# A nanobody interface on an antibiotic biosynthesis monooxygenase

A lone histidine stands out among the acidic and aliphatic side chains of a largely helical site on the antibiotic biosynthesis monooxygenase of Tranquillimonas rosea. The binder considered here is a nanobody (VHH) modelled against that site. All structures and binding effects described below come from computation, and none has been measured in a laboratory.

Target sequence: MMLARVTPYKMKPDSRDAAIEIMNELKSDILDLPGMVRFINVWGQDGNGYVISLIDESAAKDTDPERIKALWGHFREHLQGMPEPQTGEVIAHWEKAATPAQ

Starting nanobody: QVQLQESGGGLVQPGGSLRLSCAASGSTFSISRIGWYRQVPGKERELVATIFRSGKTLFADSARGRFTISRGNAKNTVYLQMNNLKPEDTAVYYCWSMDRSSGGRVTWGQGTQVTVSS

A model of the two together, with the target as the first chain:
Amino acid sequence: MMLARVTPYKMKPDSRDAAIEIMNELKSDILDLPGMVRFINVWGQDGNGYVISLIDESAAKDTDPERIKALWGHFREHLQGMPEPQTGEVIAHWEKAATPAQ
Amino acid sequence: QVQLQESGGGLVQPGGSLRLSCAASGSTFSISRIGWYRQVPGKERELVATIFRSGKTLFADSARGRFTISRGNAKNTVYLQMNNLKPEDTAVYYCWSMDRSSGGRVTWGQGTQVTVSS
């Protein structure tokens, strides 16, 4: 079963570049989380944003929850409160086909 | 199964220095990062410093400019140099590691006490 984990966050407004730098250092750690299918991070106005993760639940069940907590911990000086995830079942996941050029 | 062994804690006067060491052993192939947390009694553990695979470092605001983190020649050893220590630096310091494998875990050392007496 595919799940979406949507995690709203609030960071200091001047933290965008620092958050991107930290996130890039963590890229392989994020993508290597068991069951990870897709990771999207959206920076909104005034440091309000969210992370969307698409997750294969069966592959993700063995994930040490401390890994996810530790990943967020790298943003501690930028976060205005620890983020709370919201999880739901993905009931549609469509992607527009690339225009064939080859 | 990673084991972490800290050393170097102790009692120092304000303005003093300590060097903490962390050695990782066991199944260390997929450790992506090693760093330091600290815990003041009654508070949650907080990140003090980490060193990424790239060599780039990250510090808590309270540590920036006073602490440095480095790898030893063997990539499974990490040092925390703490200079200009202050009473508010008094805490138990924990080495920690993150293993990026599918079965990987966060691992904590036993902790080493740092006490800065005023």

Numbering runs sequentially along each chain and follows no antibody scheme. Replacements are always in the binder, and each variant is built from and compared with the template, the best design up to that point. Initially, CDR1 faces target Asp29 and the histidine, His74, while CDR2 covers the target surface from Glu21 to Leu26 and across to His74. CDR3 runs along target Asp64 and Arg67.

## The His74 face and the CDR3 tip

The first variant is R33F/L58Q. In CDR1, Arg33 forms a salt bridge with target Asp29 and both contacts and hydrogen-bonds to His74, while Leu58 in CDR2 rests on target Ile22 and His74. The pair is predicted to impair binding severely, and no reliable pose emerges. A phenyl ring cannot supply arginine's polar bonds and may fit poorly here, although either replacement could be responsible.

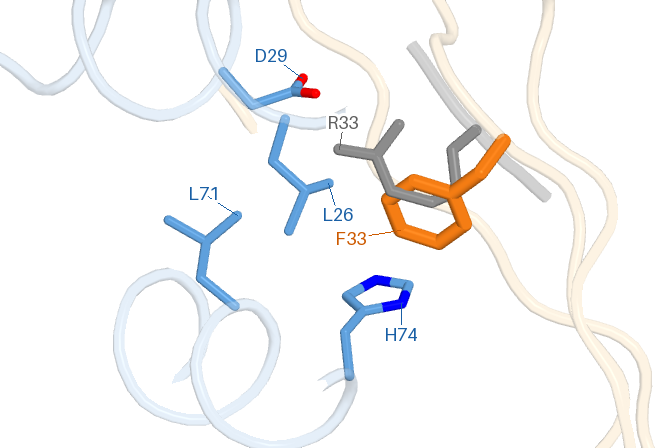
R33F near target Leu26, Asp29, Leu71 and His74, with the old side chain gray, the new one orange and target residues blue. The close-ups each come from a single predicted structure, whose polar contacts are dashed; the text counts only contacts that most of the models share.

K56S/L58F alters two CDR2 residues: Lys56, which lies along target Glu21 and Glu25 and pairs with the charge of Glu21, and Leu58, beside target Ile22 and His74. The modelled interface deteriorates sharply, leaving the binder's placement uncertain. Serine is too short and neutral to replace the lysine, and phenylalanine may crowd its neighbours.

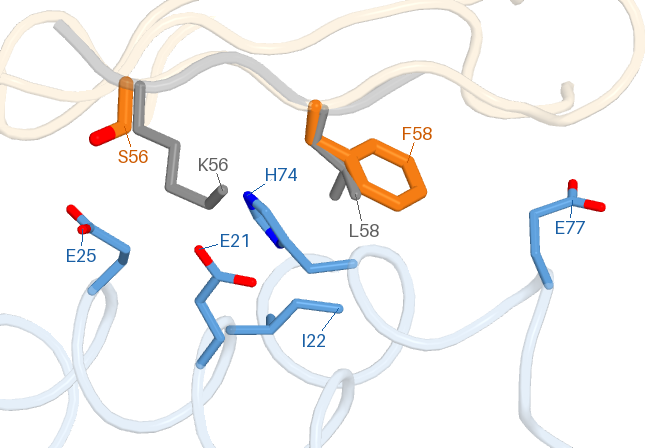
K56S/L58F laid onto the template's pose, near target Glu21, Ile22, Glu25 and His74.

In CDR3, S102Y/R105E replaces a serine that grazes target Pro34 and Arg67 and an arginine salt-bridged to target Asp64. This variant is predicted to be damaging. The binder adopts a different pose, in which neither new residue holds a steady contact. Repulsion between Glu105 and target Asp64 is a plausible cause.

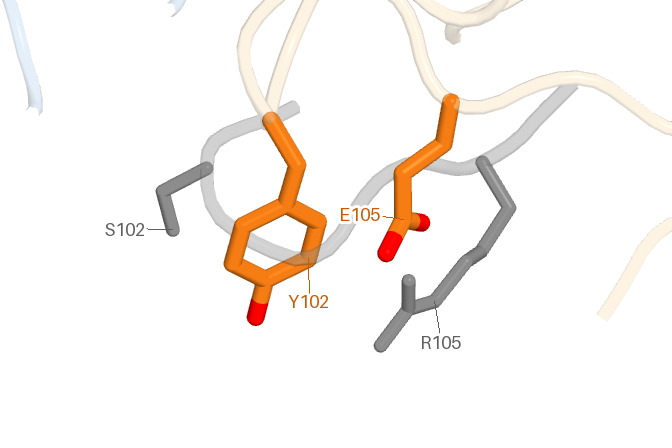
S102Y/R105E, with the template laid onto the new pose and no target residue near enough to draw.

R33L/S102F removes the bonds from Arg33 to target Asp29 and His74 and enlarges the lightly engaged Ser102. It is predicted to improve binding and becomes the template. Leu33 lies against target Leu26 and Asp29, and Phe102 reaches target Pro34 and Ala59. Binder Thr50 takes up a hydrogen bond to His74, while framework Glu46 loses its salt bridge to target Arg76. The added nonpolar contact probably outweighs the lost charge pairs.

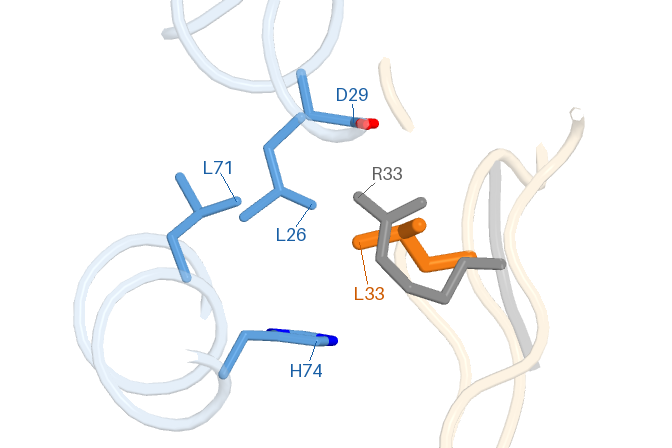
R33L among target Leu26, Asp29, Leu71 and His74.

## Around target Arg67 and Asp29

D99Y/G104Q changes two CDR3 residues near target Arg67, which Asp99 only brushes and Gly104 binds through its backbone. The result is predicted to be strongly damaging. Tyr99 finds no stable partner, whereas Gln104 keeps the backbone bond and reaches target Asp29 and Asp32. However, binder Arg100 and Ser101 lose their backbone bonds to Arg67, and Phe102 leaves target Pro34, suggesting that the added bulk distorts the loop.

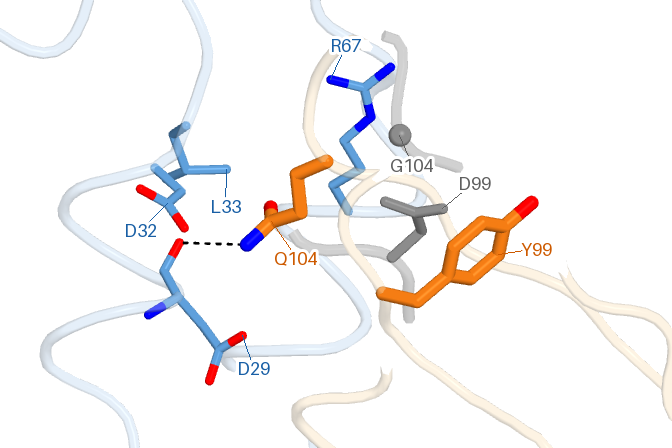
D99Y/G104Q beside target Asp29, Asp32 and Arg67.

F52N/M98D involves Phe52 in CDR2, which covers target Glu25, Leu26 and His74, and Met98 in CDR3, which meets target Asp29, Arg67 and Leu71. Predicted binding is greatly impaired, with no dependable model of the complex. Both replacements remove hydrophobic surface, and Asp98 would also bring a negative charge near target Asp29.

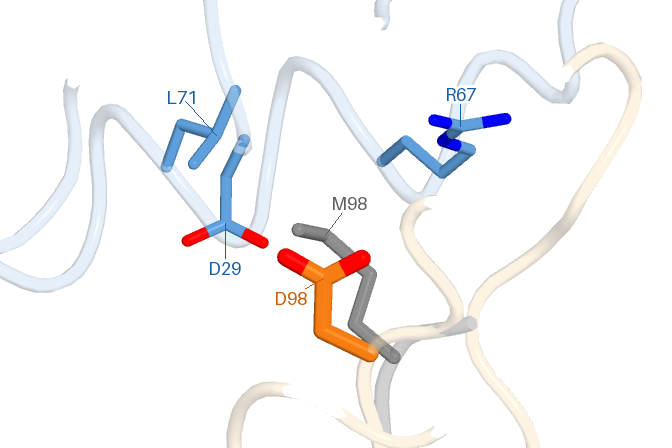
M98D laid onto the template's pose, near target Asp29, Arg67 and Leu71.

F52K/G104D exchanges the same ring over target Leu26 and His74, together with the glycine bonded to target Arg67. The modelled interface deteriorates severely, and the binder cannot be placed with confidence. Each new charge has an opposite one nearby, but lysine probably cannot reproduce the ring's flat contact, and the loop may need glycine's small size.

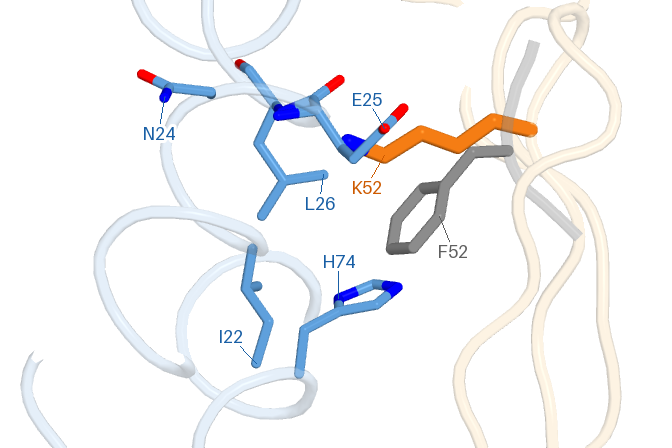
F52K laid onto the template's pose, near target Glu25, Leu26 and His74.

S32N/T50N substitutes amides for two hydroxyl side chains, which hydrogen-bond to target Asp29 from CDR1 and to His74 from CDR2, respectively. This is predicted to be highly damaging, and no convincing pose is found. Asparagine can also form hydrogen bonds, so its different size and geometry may be the difficulty.

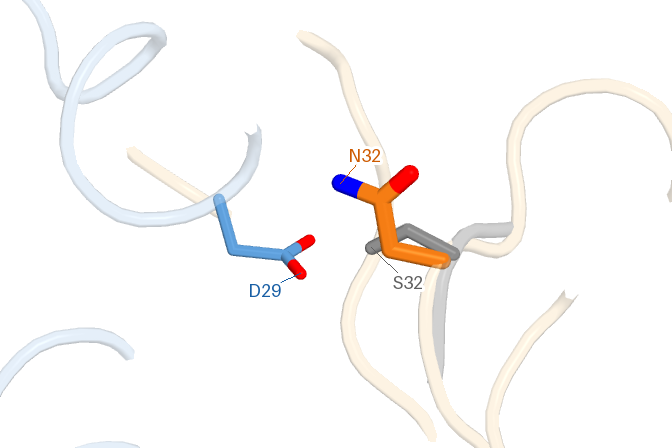
S32N laid onto the template's pose, beside target Asp29.

S32R/L33N stays within CDR1, where Ser32 bonds to target Asp29 and Leu33 touches target Leu26 and Asp29. The combination is predicted to impair binding greatly. Asn33 hydrogen-bonds to Asp29, but Arg32 makes no lasting contact despite the acidic surroundings. CDR3 also loses backbone bonds to target Arg67 and its contact with Pro34, so the disturbance appears to spread between loops.

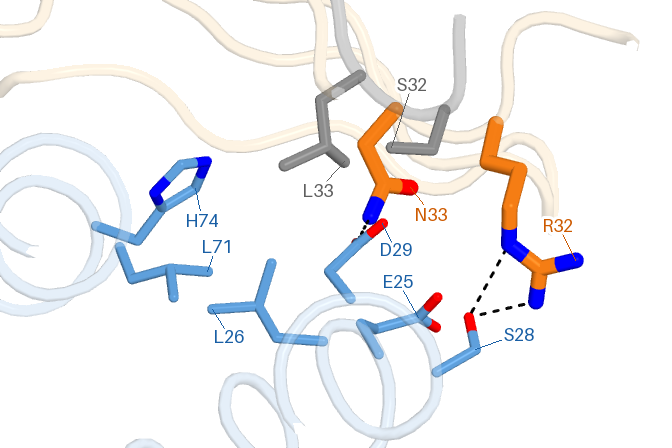
S32R/L33N near target Glu25, Leu26, Asp29 and His74.

D99P/F102P introduces two prolines into CDR3, replacing the aspartate at the edge of target Arg67 and the phenylalanine on target Pro34 and Ala59. The modelled interface improves, and this variant is carried forward as the template. Pro99 rests on Arg67, while Pro102 contacts target Asp32 and Pro34 and makes a backbone bond to Arg67, offsetting one lost by binder Arg100. Binder Glu46 regains target Arg76, and binder Arg53 meets target Ser28. Proline restricts the backbone and may hold the loop in a suitable shape, though the two contributions cannot be separated.

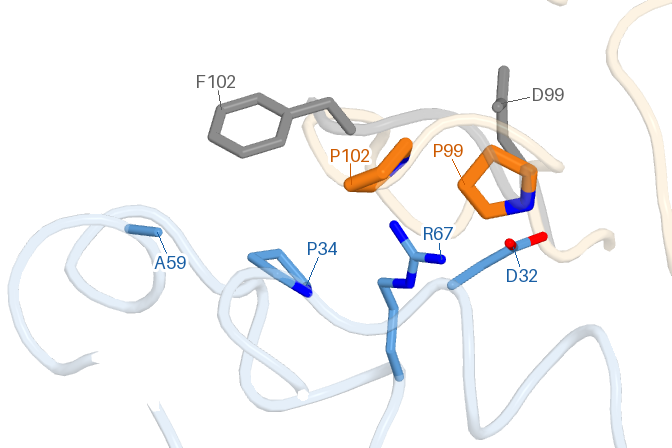
D99P/F102P beside target Asp32, Pro34, Ala59 and Arg67.

## The surroundings of His74 and the acidic helix

L33Q/L58Q replaces two leucines, the first touching target Leu26 and Asp29, the second target Ile22 and His74. The pair is predicted to be advantageous and becomes the template. Gln33 hydrogen-bonds to both Asp29 and His74. Gln58 preserves the leucine's contacts and adds a bond to the His74 backbone, while binder Thr50 largely withdraws from that residue. Glutamine seems to combine sufficient reach with useful polarity. Since L58Q also appears in the first variant, the loss there more likely reflects Phe33.

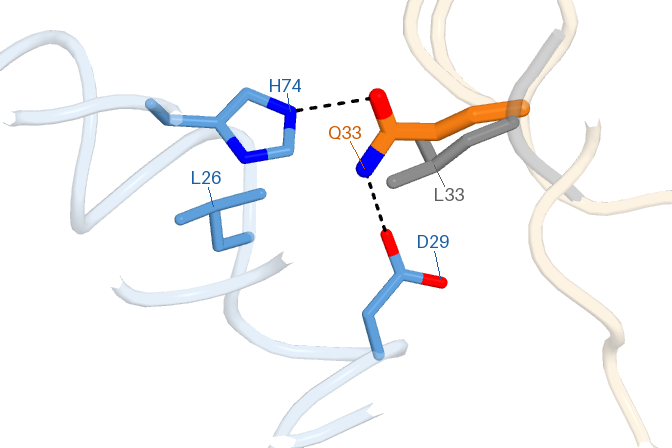
L33Q beside target Leu26, Asp29 and His74.

T50M/G103Q enlarges two residues that now make only marginal contact, Thr50 with target His74 and Gly103 with target Arg67. Binding is predicted to be impaired. Met50 reaches His74, but binder Gln58 no longer lies against target Ile22 and His74, although it still hydrogen-bonds to the latter. Gln103 has no consistent partner. The methionine may compete for space that is already well used.

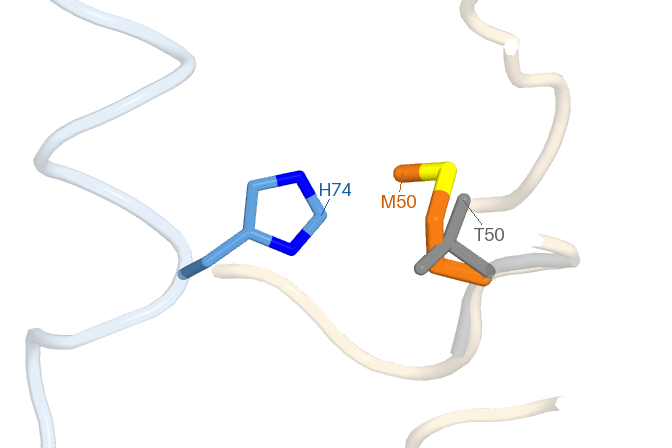
T50M beside target His74.

P99A/R100F removes the proline resting on target Arg67 and an arginine that only skims target Asp32 and Arg67. The modelled interface deteriorates. Ala99 makes little contact, and Phe100 spreads over target Ser28, Asp29 and Asp32. Binder Arg53 loses these same three partners, including salt bridges to both aspartates, so the ring may displace a better-suited residue.

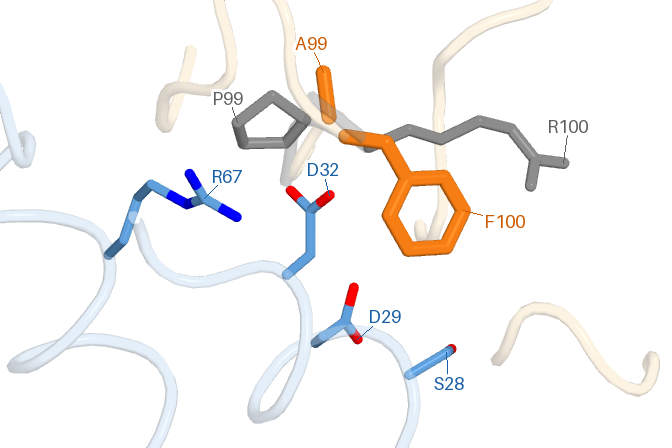
P99A/R100F near target Ser28, Asp29, Asp32 and Arg67.

R53V/K56Y neutralizes two CDR2 residues, Arg53, which bridges target Asp29 and Asp32, and Lys56, now paired with target Glu25. It is predicted to be severely damaging. Val53 makes no steady contact, and Tyr56 touches Glu25 without a salt bridge. Binder Phe52 also slips off target His74, and binder Ser54 loses its bond to Glu25. Positive charge probably helps seat the whole loop on this acidic helix.

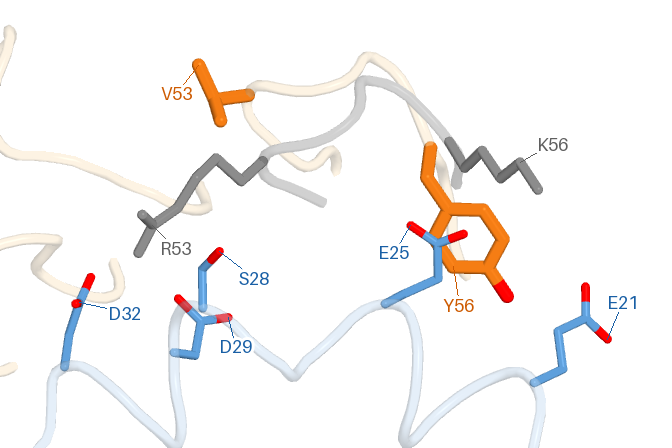
R53V/K56Y facing target Glu21, Glu25, Ser28, Asp29 and Asp32.

T50H/G103D returns to the threonine at the margin of target His74 and the glycine near target Arg67. A large deterioration of the modelled interface follows. His50 contacts His74, but framework Leu47 loses that contact and Glu46 parts from target Arg76, while Asp103 engages nothing consistently. As with methionine, a larger residue at position 50 may push its neighbours away.

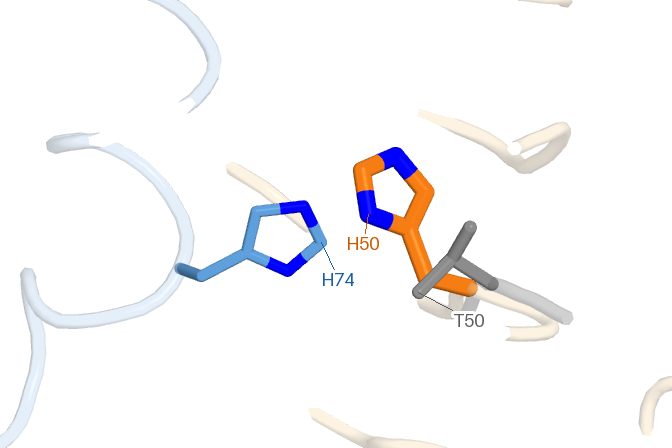
T50H beside target His74.

Q33M/P99D replaces the glutamine bonded to target Asp29 and His74 and restores aspartate in place of the proline on target Arg67. Predicted binding is strongly impaired. Met33 touches Asp29 without hydrogen bonding, Asp99 scarcely reaches Arg67, and binder Arg53 loses both salt bridges. Those bridges also disappear in the Ala99 variant, suggesting that Pro99 supports them indirectly.

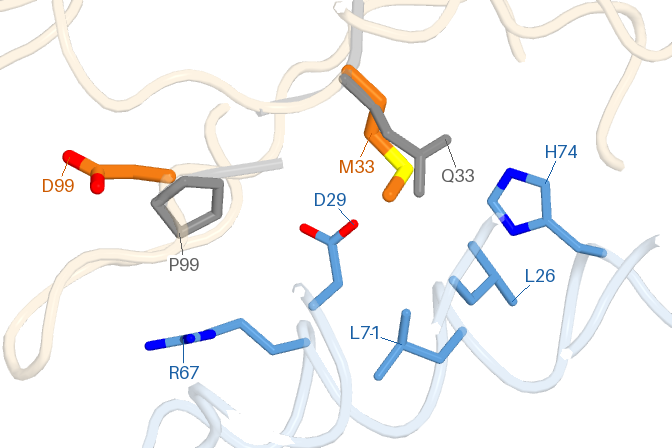
Q33M/P99D near target Leu26, Asp29, Arg67 and His74.

## Phe52 and the CDR3 contact with target Asp64

F52I/R105L puts aliphatic residues in place of the ring on target Glu25, Leu26 and His74 and the arginine paired with target Asp64. The variant is predicted to impair binding severely and yields no trustworthy pose. Hydrophobicity alone may be insufficient at position 52, but the change at 105 could equally explain the result.

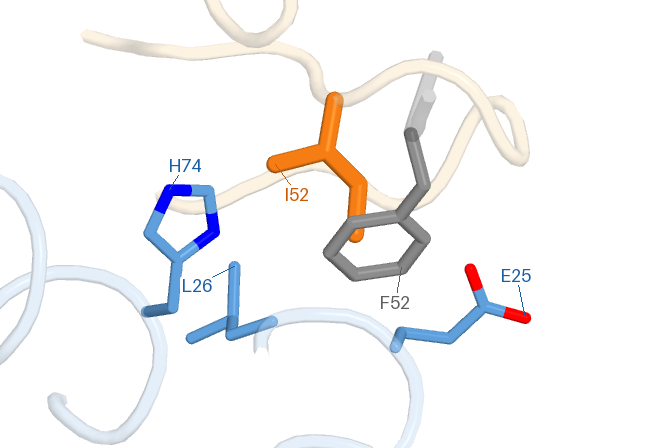
F52I near target Glu25, Leu26 and His74.

R105L/V106A removes the same salt bridge to target Asp64 and shortens Val106, which lies on target Glu66 and Arg67 and bonds to Asp64 through its backbone. This is predicted to be very damaging, with the binding mode unresolved. Alanine could keep the backbone bond, so the likelier causes are the lost charge and reduced side-chain contact.

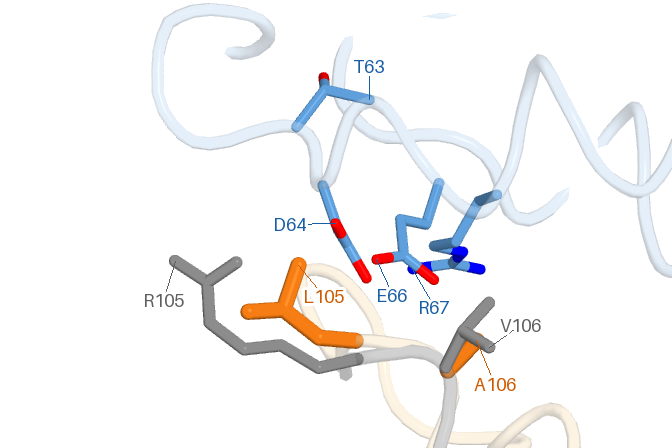
R105L/V106A laid onto the template's pose, near target Asp64, Glu66 and Arg67.

P102Y/R105K exchanges the proline that touches target Pro34 and bonds to Arg67, along with the arginine at target Asp64. The pair is predicted to be tolerated, with no clear change, and the template is retained. Tyr102 keeps both interactions and adds hydrogen bonds to the backbone of target Gly35 and Ala59. Lys105 touches Asp64 without the salt bridge, so gain and loss may cancel.

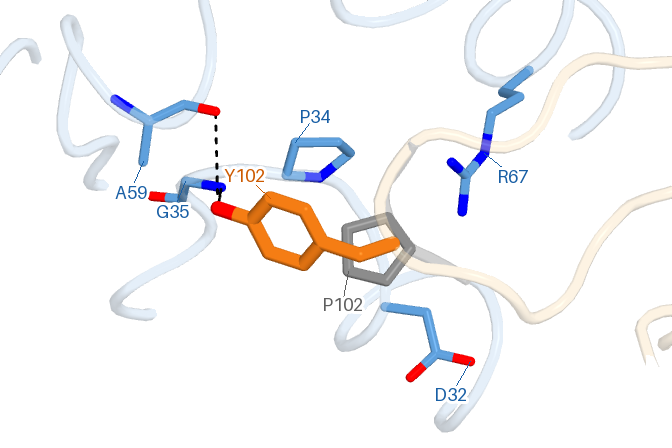
P102Y near target Pro34, Gly35, Ala59 and Arg67.

## The complete interface

The best design carries R33Q/L58Q/D99P/S102P relative to the starting nanobody. Its interface is modelled with confidence, and it is predicted to bind far better than the starting design.

Final sequence: QVQLQESGGGLVQPGGSLRLSCAASGSTFSISQIGWYRQVPGKERELVATIFRSGKTQFADSARGRFTISRGNAKNTVYLQMNNLKPEDTAVYYCWSMPRSPGGRVTWGQGTQVTVSS

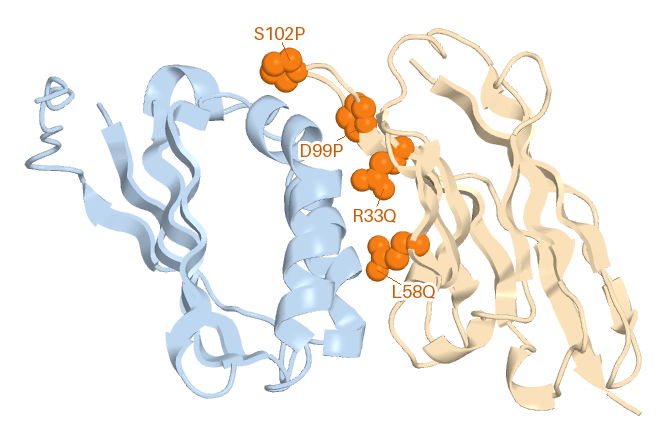
The final complex, with the target pale blue, the binder pale orange and side chains that differ from the start as orange spheres.

Because replacements come in pairs, preferences at single positions remain inferences. Around target His74, the predictions favor an aromatic residue at binder position 52, glutamines at 33 and 58, and a small residue at 50. Along the acidic helix, they favor positive charge at 53 and 56 and short hydrogen-bonding serines at 32 and 54.

In CDR3, the predictions favor a loop that presents its backbone to target Arg67, with proline at 99 and glycines at 103 and 104. Position 102 accepts proline or an aromatic ring against target Pro34. Hydrophobic Met98 and Val106 flank the loop, and a basic residue at 105 suits target Asp64.

The changes to avoid, on these predictions, are removing the ring at 52, neutralizing the basic CDR2 pair, placing an acidic or aliphatic residue at 105, and adding bulk at 32, 50, 100, 103 or 104, where any new contact tends to come at the expense of established ones.